Client: The target is the DUF4926 domain-containing protein from Eubacteriales.

Target sequence: MYYKQVMLYAVRTPCGEDVIEGEFVGVRTKSGNEYYGILYDVGSEELKVVVVTDSDKEVSIKYSDIESLSPESKDF

Starting nanobody, numbered sequentially: QVQLVESGGGSVQAGGSLRLSCAASGKTFNIAIMGWFRQAPGKEREGVAALITSSGGTYYADSVKGRFTVSLDNAKNTVYLQMNSLKPEDTALYYCAALDIERDYSGRLSRKNYWGQGTQVTVSA

In silico complex, binder last:
Amino acid sequence: MYYKQVMLYAVRTPCGEDVIEGEFVGVRTKSGNEYYGILYDVGSEELKVVVVTDSDKEVSIKYSDIESLSPESKDF
Amino acid sequence: QVQLVESGGGSVQAGGSLRLSCAASGKTFNIAIMGWFRQAPGKEREGVAALITSSGGTYYADSVKGRFTVSLDNAKNTVYLQMNSLKPEDTALYYCAALDIERDYSGRLSRKNYWGQGTQVTVSA
């Protein structure tokens, strides 16, 4: 057995908080949509959320469309 | 691999209640969400209720909020759906689902949904 380094993908919020792929997040978009689920597939211009009420689906959200993103079971 | 077995479906008059059960077995260690979906004839399958296994948090579709309650018995790896005030519109094949989330060598997540065979719920006017 051995230890090894891994890299973790995360999104940094405007206030400097890092949220790691696999964490539960709430996302409010500028159009007023709200999504809650697992932060998934963080990319350069967008991220995905696996929505908790419909875990067979994921939504892609561009960073430019995000009004707020909060870790865990936060009230919105 | 995870196996899911639903039970508790049946026929009931409008306004009645049913309780569905879903027993999970196999490699359940990485199951992050357990939930219920339903599919009526000619319609897309839709999410109904879900539970986050780590926190116990519960979430519902708007159409069932206040009428349905999802819960988990950790000792039995069994999730329940208590359905009250049933309406004919709730008639559907109900599926249990479990979302497995794993991190691979690259640090990226992979996900897999496991599905039960479904249990029929029929609500008469």

Consultant: Every structure and binding effect here is a model's prediction, presumably reasonable but not measured.

Client: What does Gly57Arg + Arg108Lys do to the nanobody?

Consultant: The predicted effect is positive, making this the running best. In CDR2, Gly57 has no stable contact, whereas arginine forms a salt bridge and a backbone hydrogen bond with target Glu72. In CDR3, Lys108 gives up arginine's contacts with target Tyr9, Glu21, Asp41 and Val42. The new charge pair may outweigh that loss, but neither substitution is tested alone.

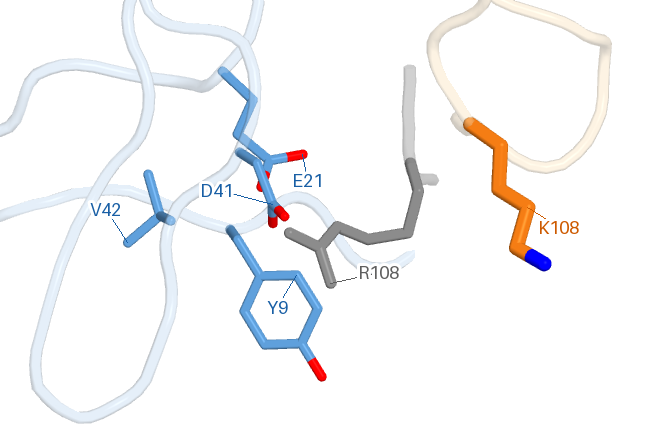
Arg108Lys near target Tyr9, Glu21, Asp41 and Val42, with the old side chain gray, the new orange and the target blue. These views use one predicted model apiece and draw its polar contacts as dashes; the discussion ignores those that don't recur across predictions.

Client: Building on that, what about Ile52Tyr + Tyr105Phe + Leu109Ile?

Consultant: Its predicted effect is negative. Tyr52 trades target Val52 for Glu72, Phe105 loses tyrosine's hydrogen bond to the target's Tyr2 backbone, and Ile109 drops target Gly22. Even similar side chains seem to fit differently here.

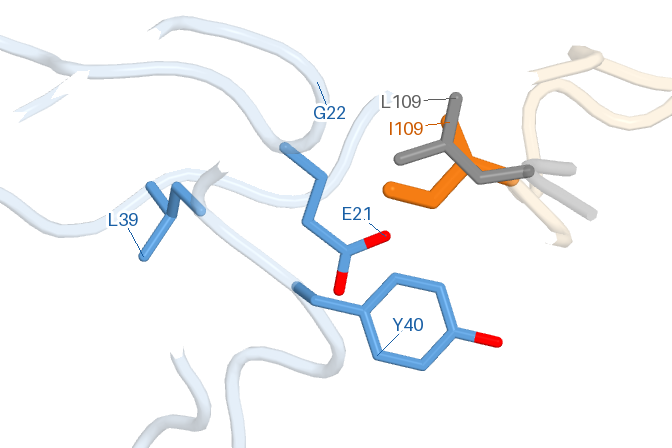
Leu109Ile beside target Glu21, Gly22, Leu39 and Tyr40.

Client: And Leu99Pro + Arg103Phe + Asn113Tyr?

Consultant: Strongly negative, in the prediction, with no reliable placement of the nanobody. In the running best, Leu99 rests against target Ser55, while Arg103 and Asn113 hydrogen-bond to target Glu21 and Ser55 respectively. Losing those polar links could matter, as could proline's rigid backbone.

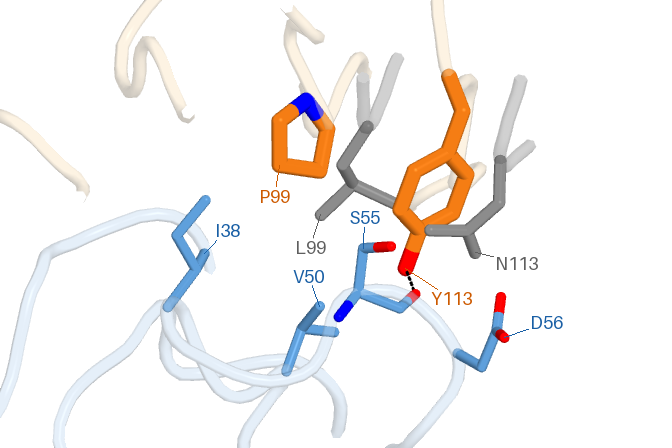
Asn113Tyr and Leu99Pro near target Ile38, Val50, Ser55 and Asp56.

Client: How does Ala50Thr + Tyr105Val + Arg111Glu fare?

Consultant: The predicted effect is strongly negative, and the nanobody shifts. Arg111's salt bridge with target Glu58 gives way to neighbouring negative charges, which probably repel. Val105 loses tyrosine's hold on the target's N-terminus, while Thr50 still meets target Val52.

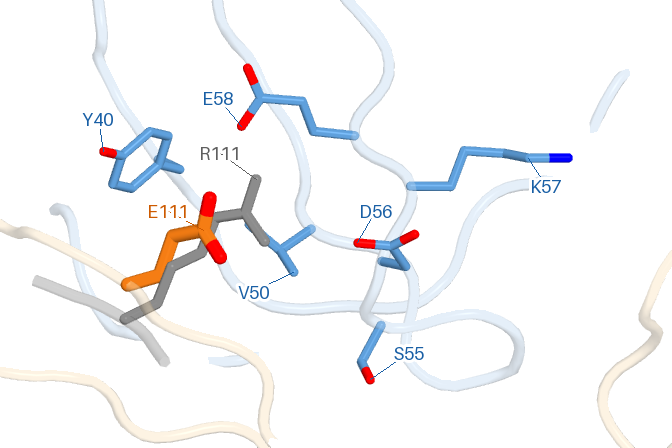
Arg111Glu near target Tyr40, Val50, Ser55 and Glu58.

Client: What happens with Ile33Leu + Ile101His?

Consultant: A large negative effect is predicted. Both isoleucines, in CDR1 and CDR3, lie against target Ile38, and neither replacement does. His101 hydrogen-bonds to target Tyr40, but that apparently cannot replace the hydrophobic packing.

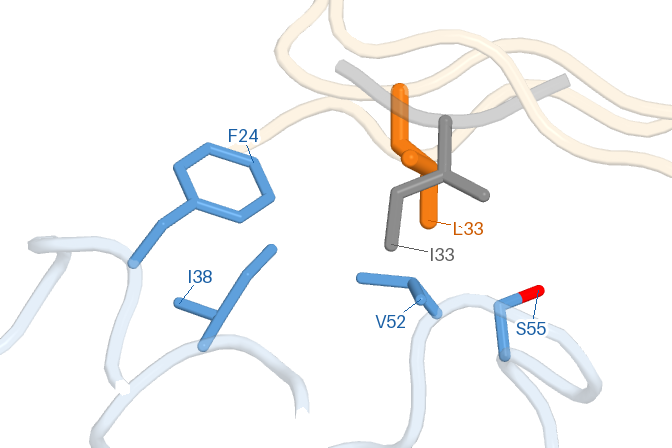
Ile33Leu beside target Phe24, Ile38, Val52 and Ser55.

Client: What about Arg57Val + Tyr59Pro + Leu99Arg?

Consultant: The predicted effect is heavily negative, and the binding arrangement becomes uncertain. Valine cannot keep Arg57's salt bridge with target Glu72. Proline removes the ring lying against target Tyr36 and Val52, and may distort the binder's strand. Arg99 puts a long, charged side chain where leucine meets target Ser55.

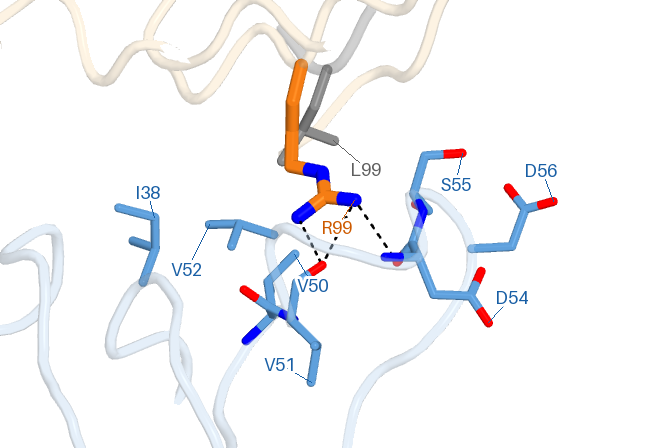
Leu99Arg near target Ile38, Val50, Val52 and Ser55.

Client: And Asn30Ser + Ile33Leu + Asn113Thr?

Consultant: This variant has a negative predicted effect. Binder position 30 makes no stable contact either way. Leu33 again loses target Ile38, and Thr113 only grazes the target's Ser55 and Asp56, without asparagine's hydrogen bonds.

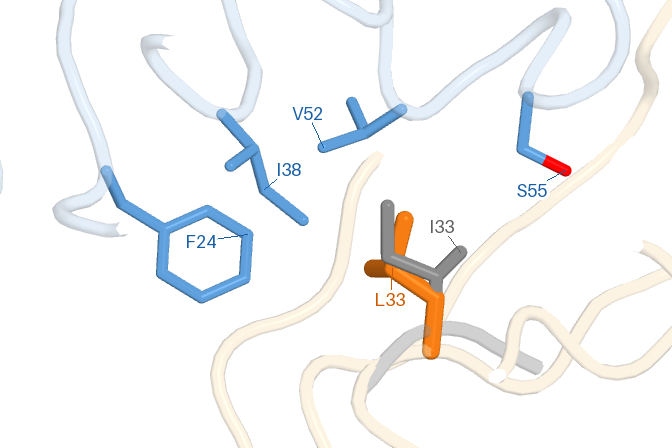
Ile33Leu beside target Phe24, Ile38, Val52 and Ser55.

Client: What comes of Leu99Lys + Ile101Val + Asn113Lys?

Consultant: The predicted effect is very negative, leaving no trustworthy pose. Leu99 and Asn113 ordinarily sit against the target's Ser55 loop, where long lysines may fit poorly despite nearby acidic residues. Valine also shortens the side chain covering target Ile38 and Tyr40.

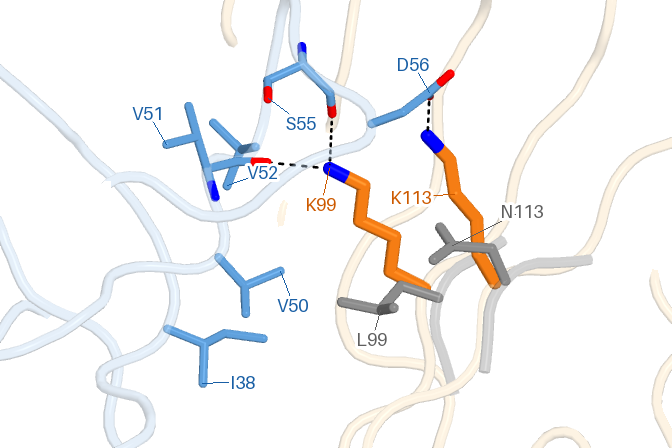
Leu99Lys and Asn113Lys near target Val50, Val52, Ser55 and Asp56.

Client: How about Ile101Ala + Gly107Ser?

Consultant: The model predicts a strongly negative effect. Ala101 loses target Tyr40 and scarcely reaches Ile38, and binder Arg111 loses its backbone hydrogen bond to that tyrosine. Ser107 sits closer against target Val6 than glycine does, probably little compensation for uncovering a hydrophobic patch.

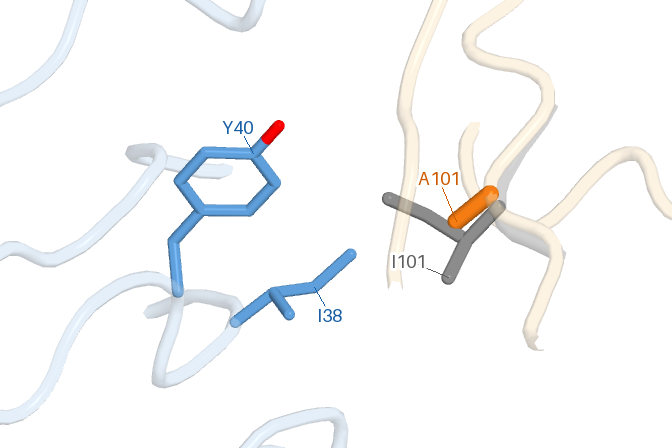
Ile101Ala beside target Ile38 and Tyr40.

Client: And Ile33Leu + Tyr105Asp + Ser110Glu?

Consultant: Negative, by prediction. Asp105 forms a salt bridge with target Lys4, but gives up tyrosine's contacts with target Met1 and Tyr2, and binder Ser106 loses its hydrogen bond to that lysine. Leu33 misses target Ile38, while Glu110, like serine, only brushes target Tyr40.

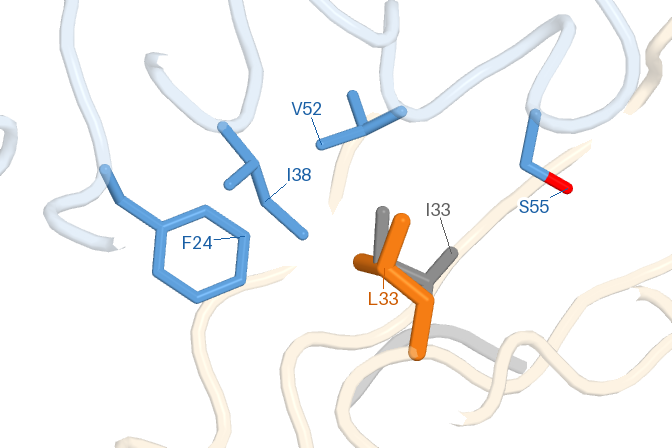
Ile33Leu beside target Phe24, Ile38, Val52 and Ser55.

Client: What does Ser54Thr + Leu99Gln + Ser106Gln do?

Consultant: It has a negative predicted effect. Gln99 keeps leucine's contact with target Ser55 and adds a hydrogen bond to its backbone, but Gln106 loses serine's bond to target Lys4. Thr54 stays peripheral. Binder Ile33 and Ile101 also slip off target Phe24 and Tyr40 respectively, which may cost more than the new bond returns.

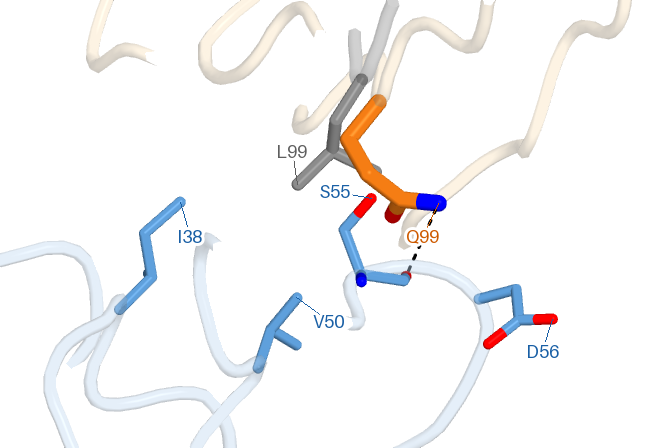
Leu99Gln near target Ile38, Val50, Ser55 and Asp56.

Client: What about Ile33Leu + Ser106Arg?

Consultant: Here the predicted effect is negative. Leu33 lacks the target Ile38 contact, and Arg106 exchanges the hydrogen bond to target Lys4 for glancing contacts with Met7 and Tyr9. Binder Lys108 gains a salt bridge with target Asp41, apparently not enough to compensate.

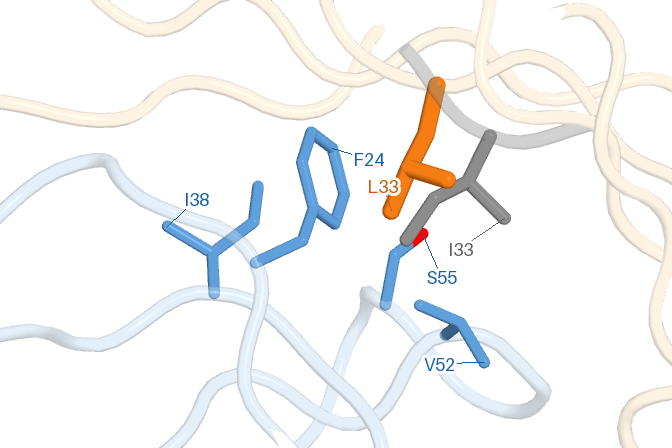
Ile33Leu beside target Phe24, Ile38, Val52 and Ser55.

Client: And Tyr105Ala + Leu109Met + Asn113Arg?

Consultant: The predicted effect is sharply negative, and the model cannot settle on a complex. The original residues meet the target's N-terminus, its Glu21 and Tyr40, and its Ser55 loop respectively. Every long or bulky replacement at binder position 113 so far accompanies such uncertainty, hinting at limited room, though none is tested alone.

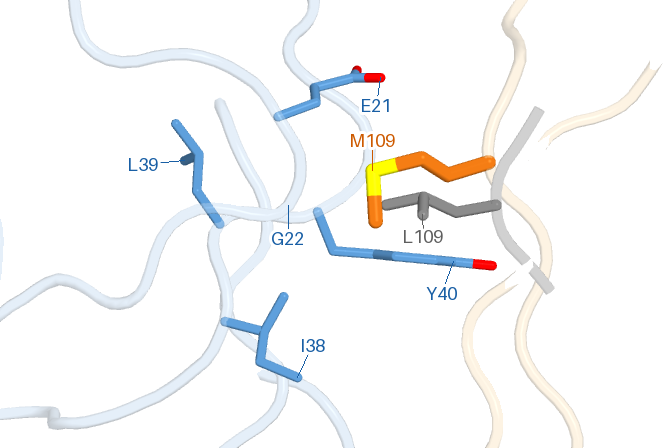
Leu109Met near target Glu21, Gly22, Ile38 and Tyr40.

Client: How does Asp104Pro + Ser110Gly turn out?

Consultant: The prediction points to a negative effect. Neither position makes much contact before or after, so the cause may be CDR3's shape, since proline stiffens a backbone and glycine loosens it. Binder Tyr105 moves from target Tyr2 to Met7, and binder Ile101 leaves target Tyr40.

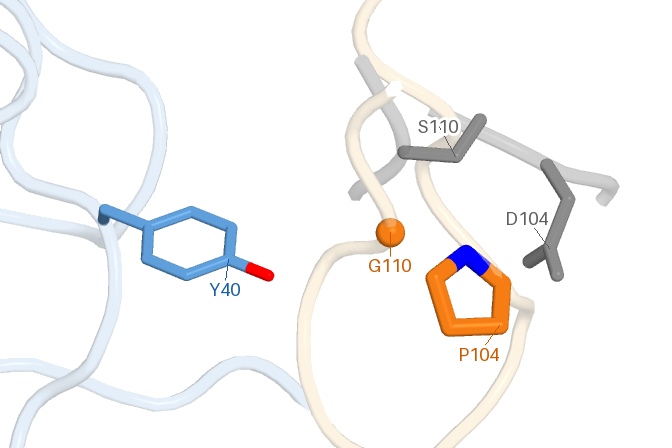
Ser110Gly and Asp104Pro, shown with target Tyr40.

Client: What about Ile52Asp + Tyr105Ala + Gly107Gln?

Consultant: Its predicted effect is strongly negative. Asp52 keeps target Phe24 but loses Val52, and its charge probably suits that hydrophobic surface poorly. Ala105 loses tyrosine's N-terminal contacts. The variant falls behind even though Gln107 reaches target Met7 and binder Lys108 forms salt bridges with target Glu21 and Asp41.

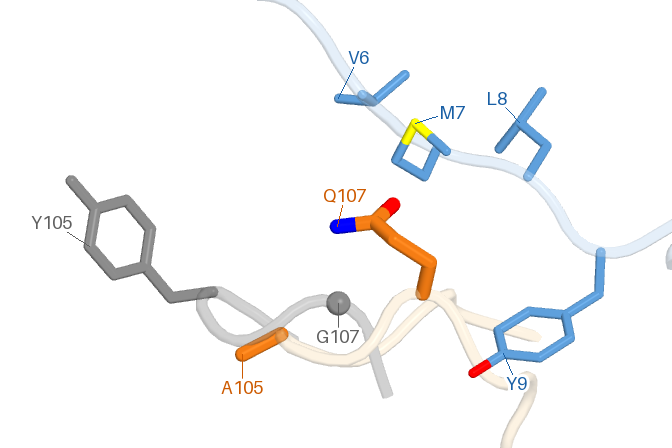
Tyr105Ala and Gly107Gln near target Val6, Met7, Leu8 and Tyr9, with the old binder laid onto the new pose.

Client: And Ile33Leu + Ser106Ile?

Consultant: A negative effect is predicted. Ile106 replaces serine's hydrogen bond to target Lys4 with a backbone bond to Met7. Leu33 loses target Ile38, as in every variant carrying it, suggesting that isoleucine's branching fits better, although this substitution never appears alone.

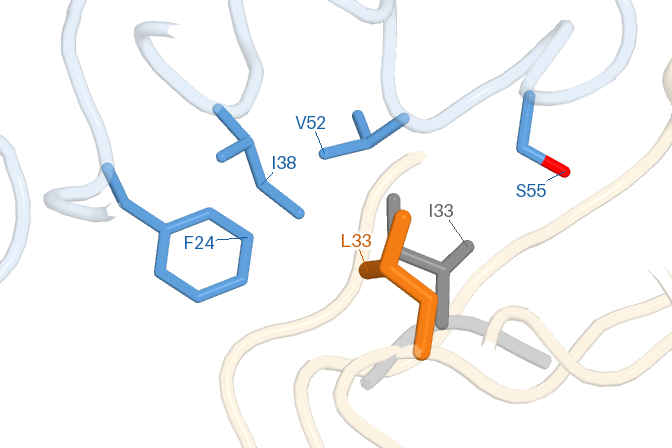
Ile33Leu beside target Phe24, Ile38, Val52 and Ser55.

Client: What happens with Ala32Tyr + Ala50Val + Arg111Trp?

Consultant: The predicted effect is negative by a wide margin. Trp111 keeps arginine's contacts with target Tyr40 and Val50, but only hydrogen-bonds to Glu58, without the salt bridge. Tyr32 settles against target Ile38, while Val50 in the binder leaves target Val52 for Phe76. Framework residues Phe37 and Arg45 lose their links to target Asp54 and Asp56, so the added bulk may unseat the nanobody.

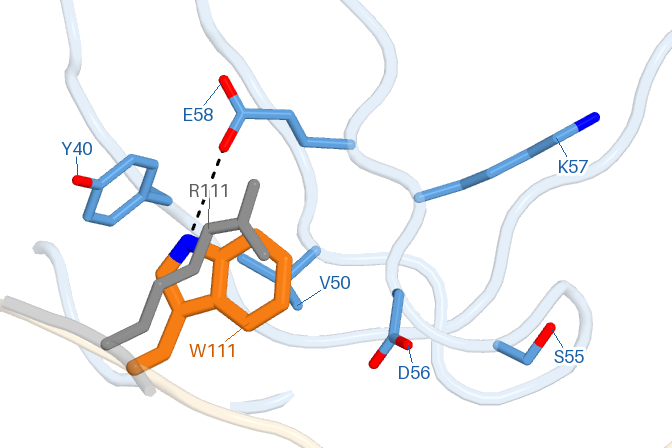
Arg111Trp near target Tyr40, Val50, Ser55 and Glu58.

Client: And Tyr59Ala + Asp104Leu + Asn113Thr?

Consultant: The predicted effect is positive, and this becomes the running best. Ala59 keeps target Val52 but releases Tyr36, which binder Ile52 now contacts. Thr113 hydrogen-bonds to target Asp56 instead of Ser55. Leu104 makes no stable contact, though removing a negative charge might help against this acidic target. Binder Tyr105 and Ser106 lose their hydrogen bonds to target Tyr2 and Lys4. Since Asn113Thr also appears in a losing variant, the credit stays with the combination.

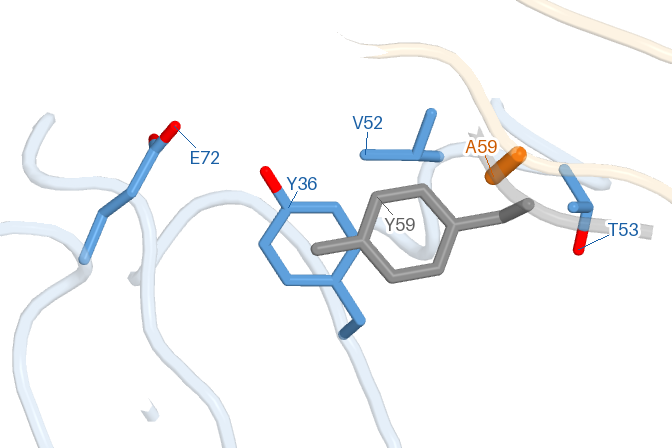
Tyr59Ala near target Tyr36, Val52, Thr53 and Glu72.

Client: Which design is best overall?

Consultant: That one, carrying Gly57Arg + Tyr59Ala + Asp104Leu + Arg108Lys + Asn113Thr. Its predicted effect relative to the start is strongly positive, with moderate confidence in the interface. Its Lys108 now forms salt bridges with target Glu21 and Asp41.

Final sequence: QVQLVESGGGSVQAGGSLRLSCAASGKTFNIAIMGWFRQAPGKEREGVAALITSSGRTAYADSVKGRFTVSLDNAKNTVYLQMNSLKPEDTALYYCAALDIERLYSGKLSRKTYWGQGTQVTVSA

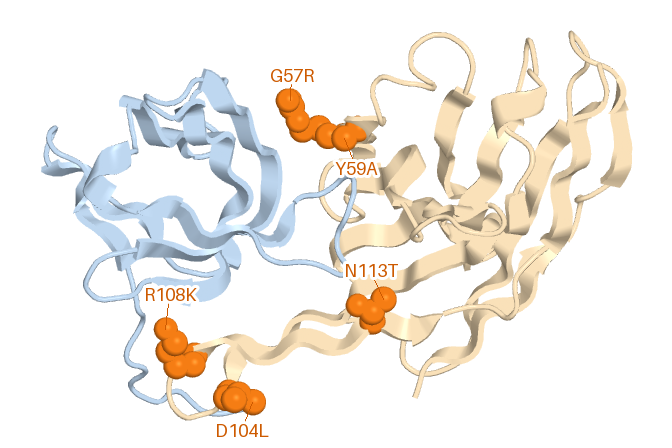
The final complex, with the target pale blue, the binder pale orange and side chains that differ from the start as orange spheres.

Client: So what does this target want from a binder?

Consultant: The predictions favor a hydrophobic centre ringed by positive charges. Binder Ile33, Ile52, Ile101 and Leu109 cover the target's Phe24, Tyr36, Ile38, Tyr40 and Val52, with alanines at binder positions 50 and 59 also meeting that valine. Around them, binder Arg45, Arg57, Lys108 and Arg111 pair with target Asp56, Glu72, Glu21 and Asp41, and Glu58 respectively. Binder Arg103 bonds to the target's Glu21 backbone, while Leu99 and a small polar residue at 113 suit the target's Ser55 loop.

Though substitutions always come in groups, the predictions argue against leucine at binder position 33, shrinking Ile101, an acid at 52, replacing Arg111, long or bulky residues at 113, and proline at the positions tried. They give little reason to trade central hydrophobic packing for a new hydrogen bond or salt bridge.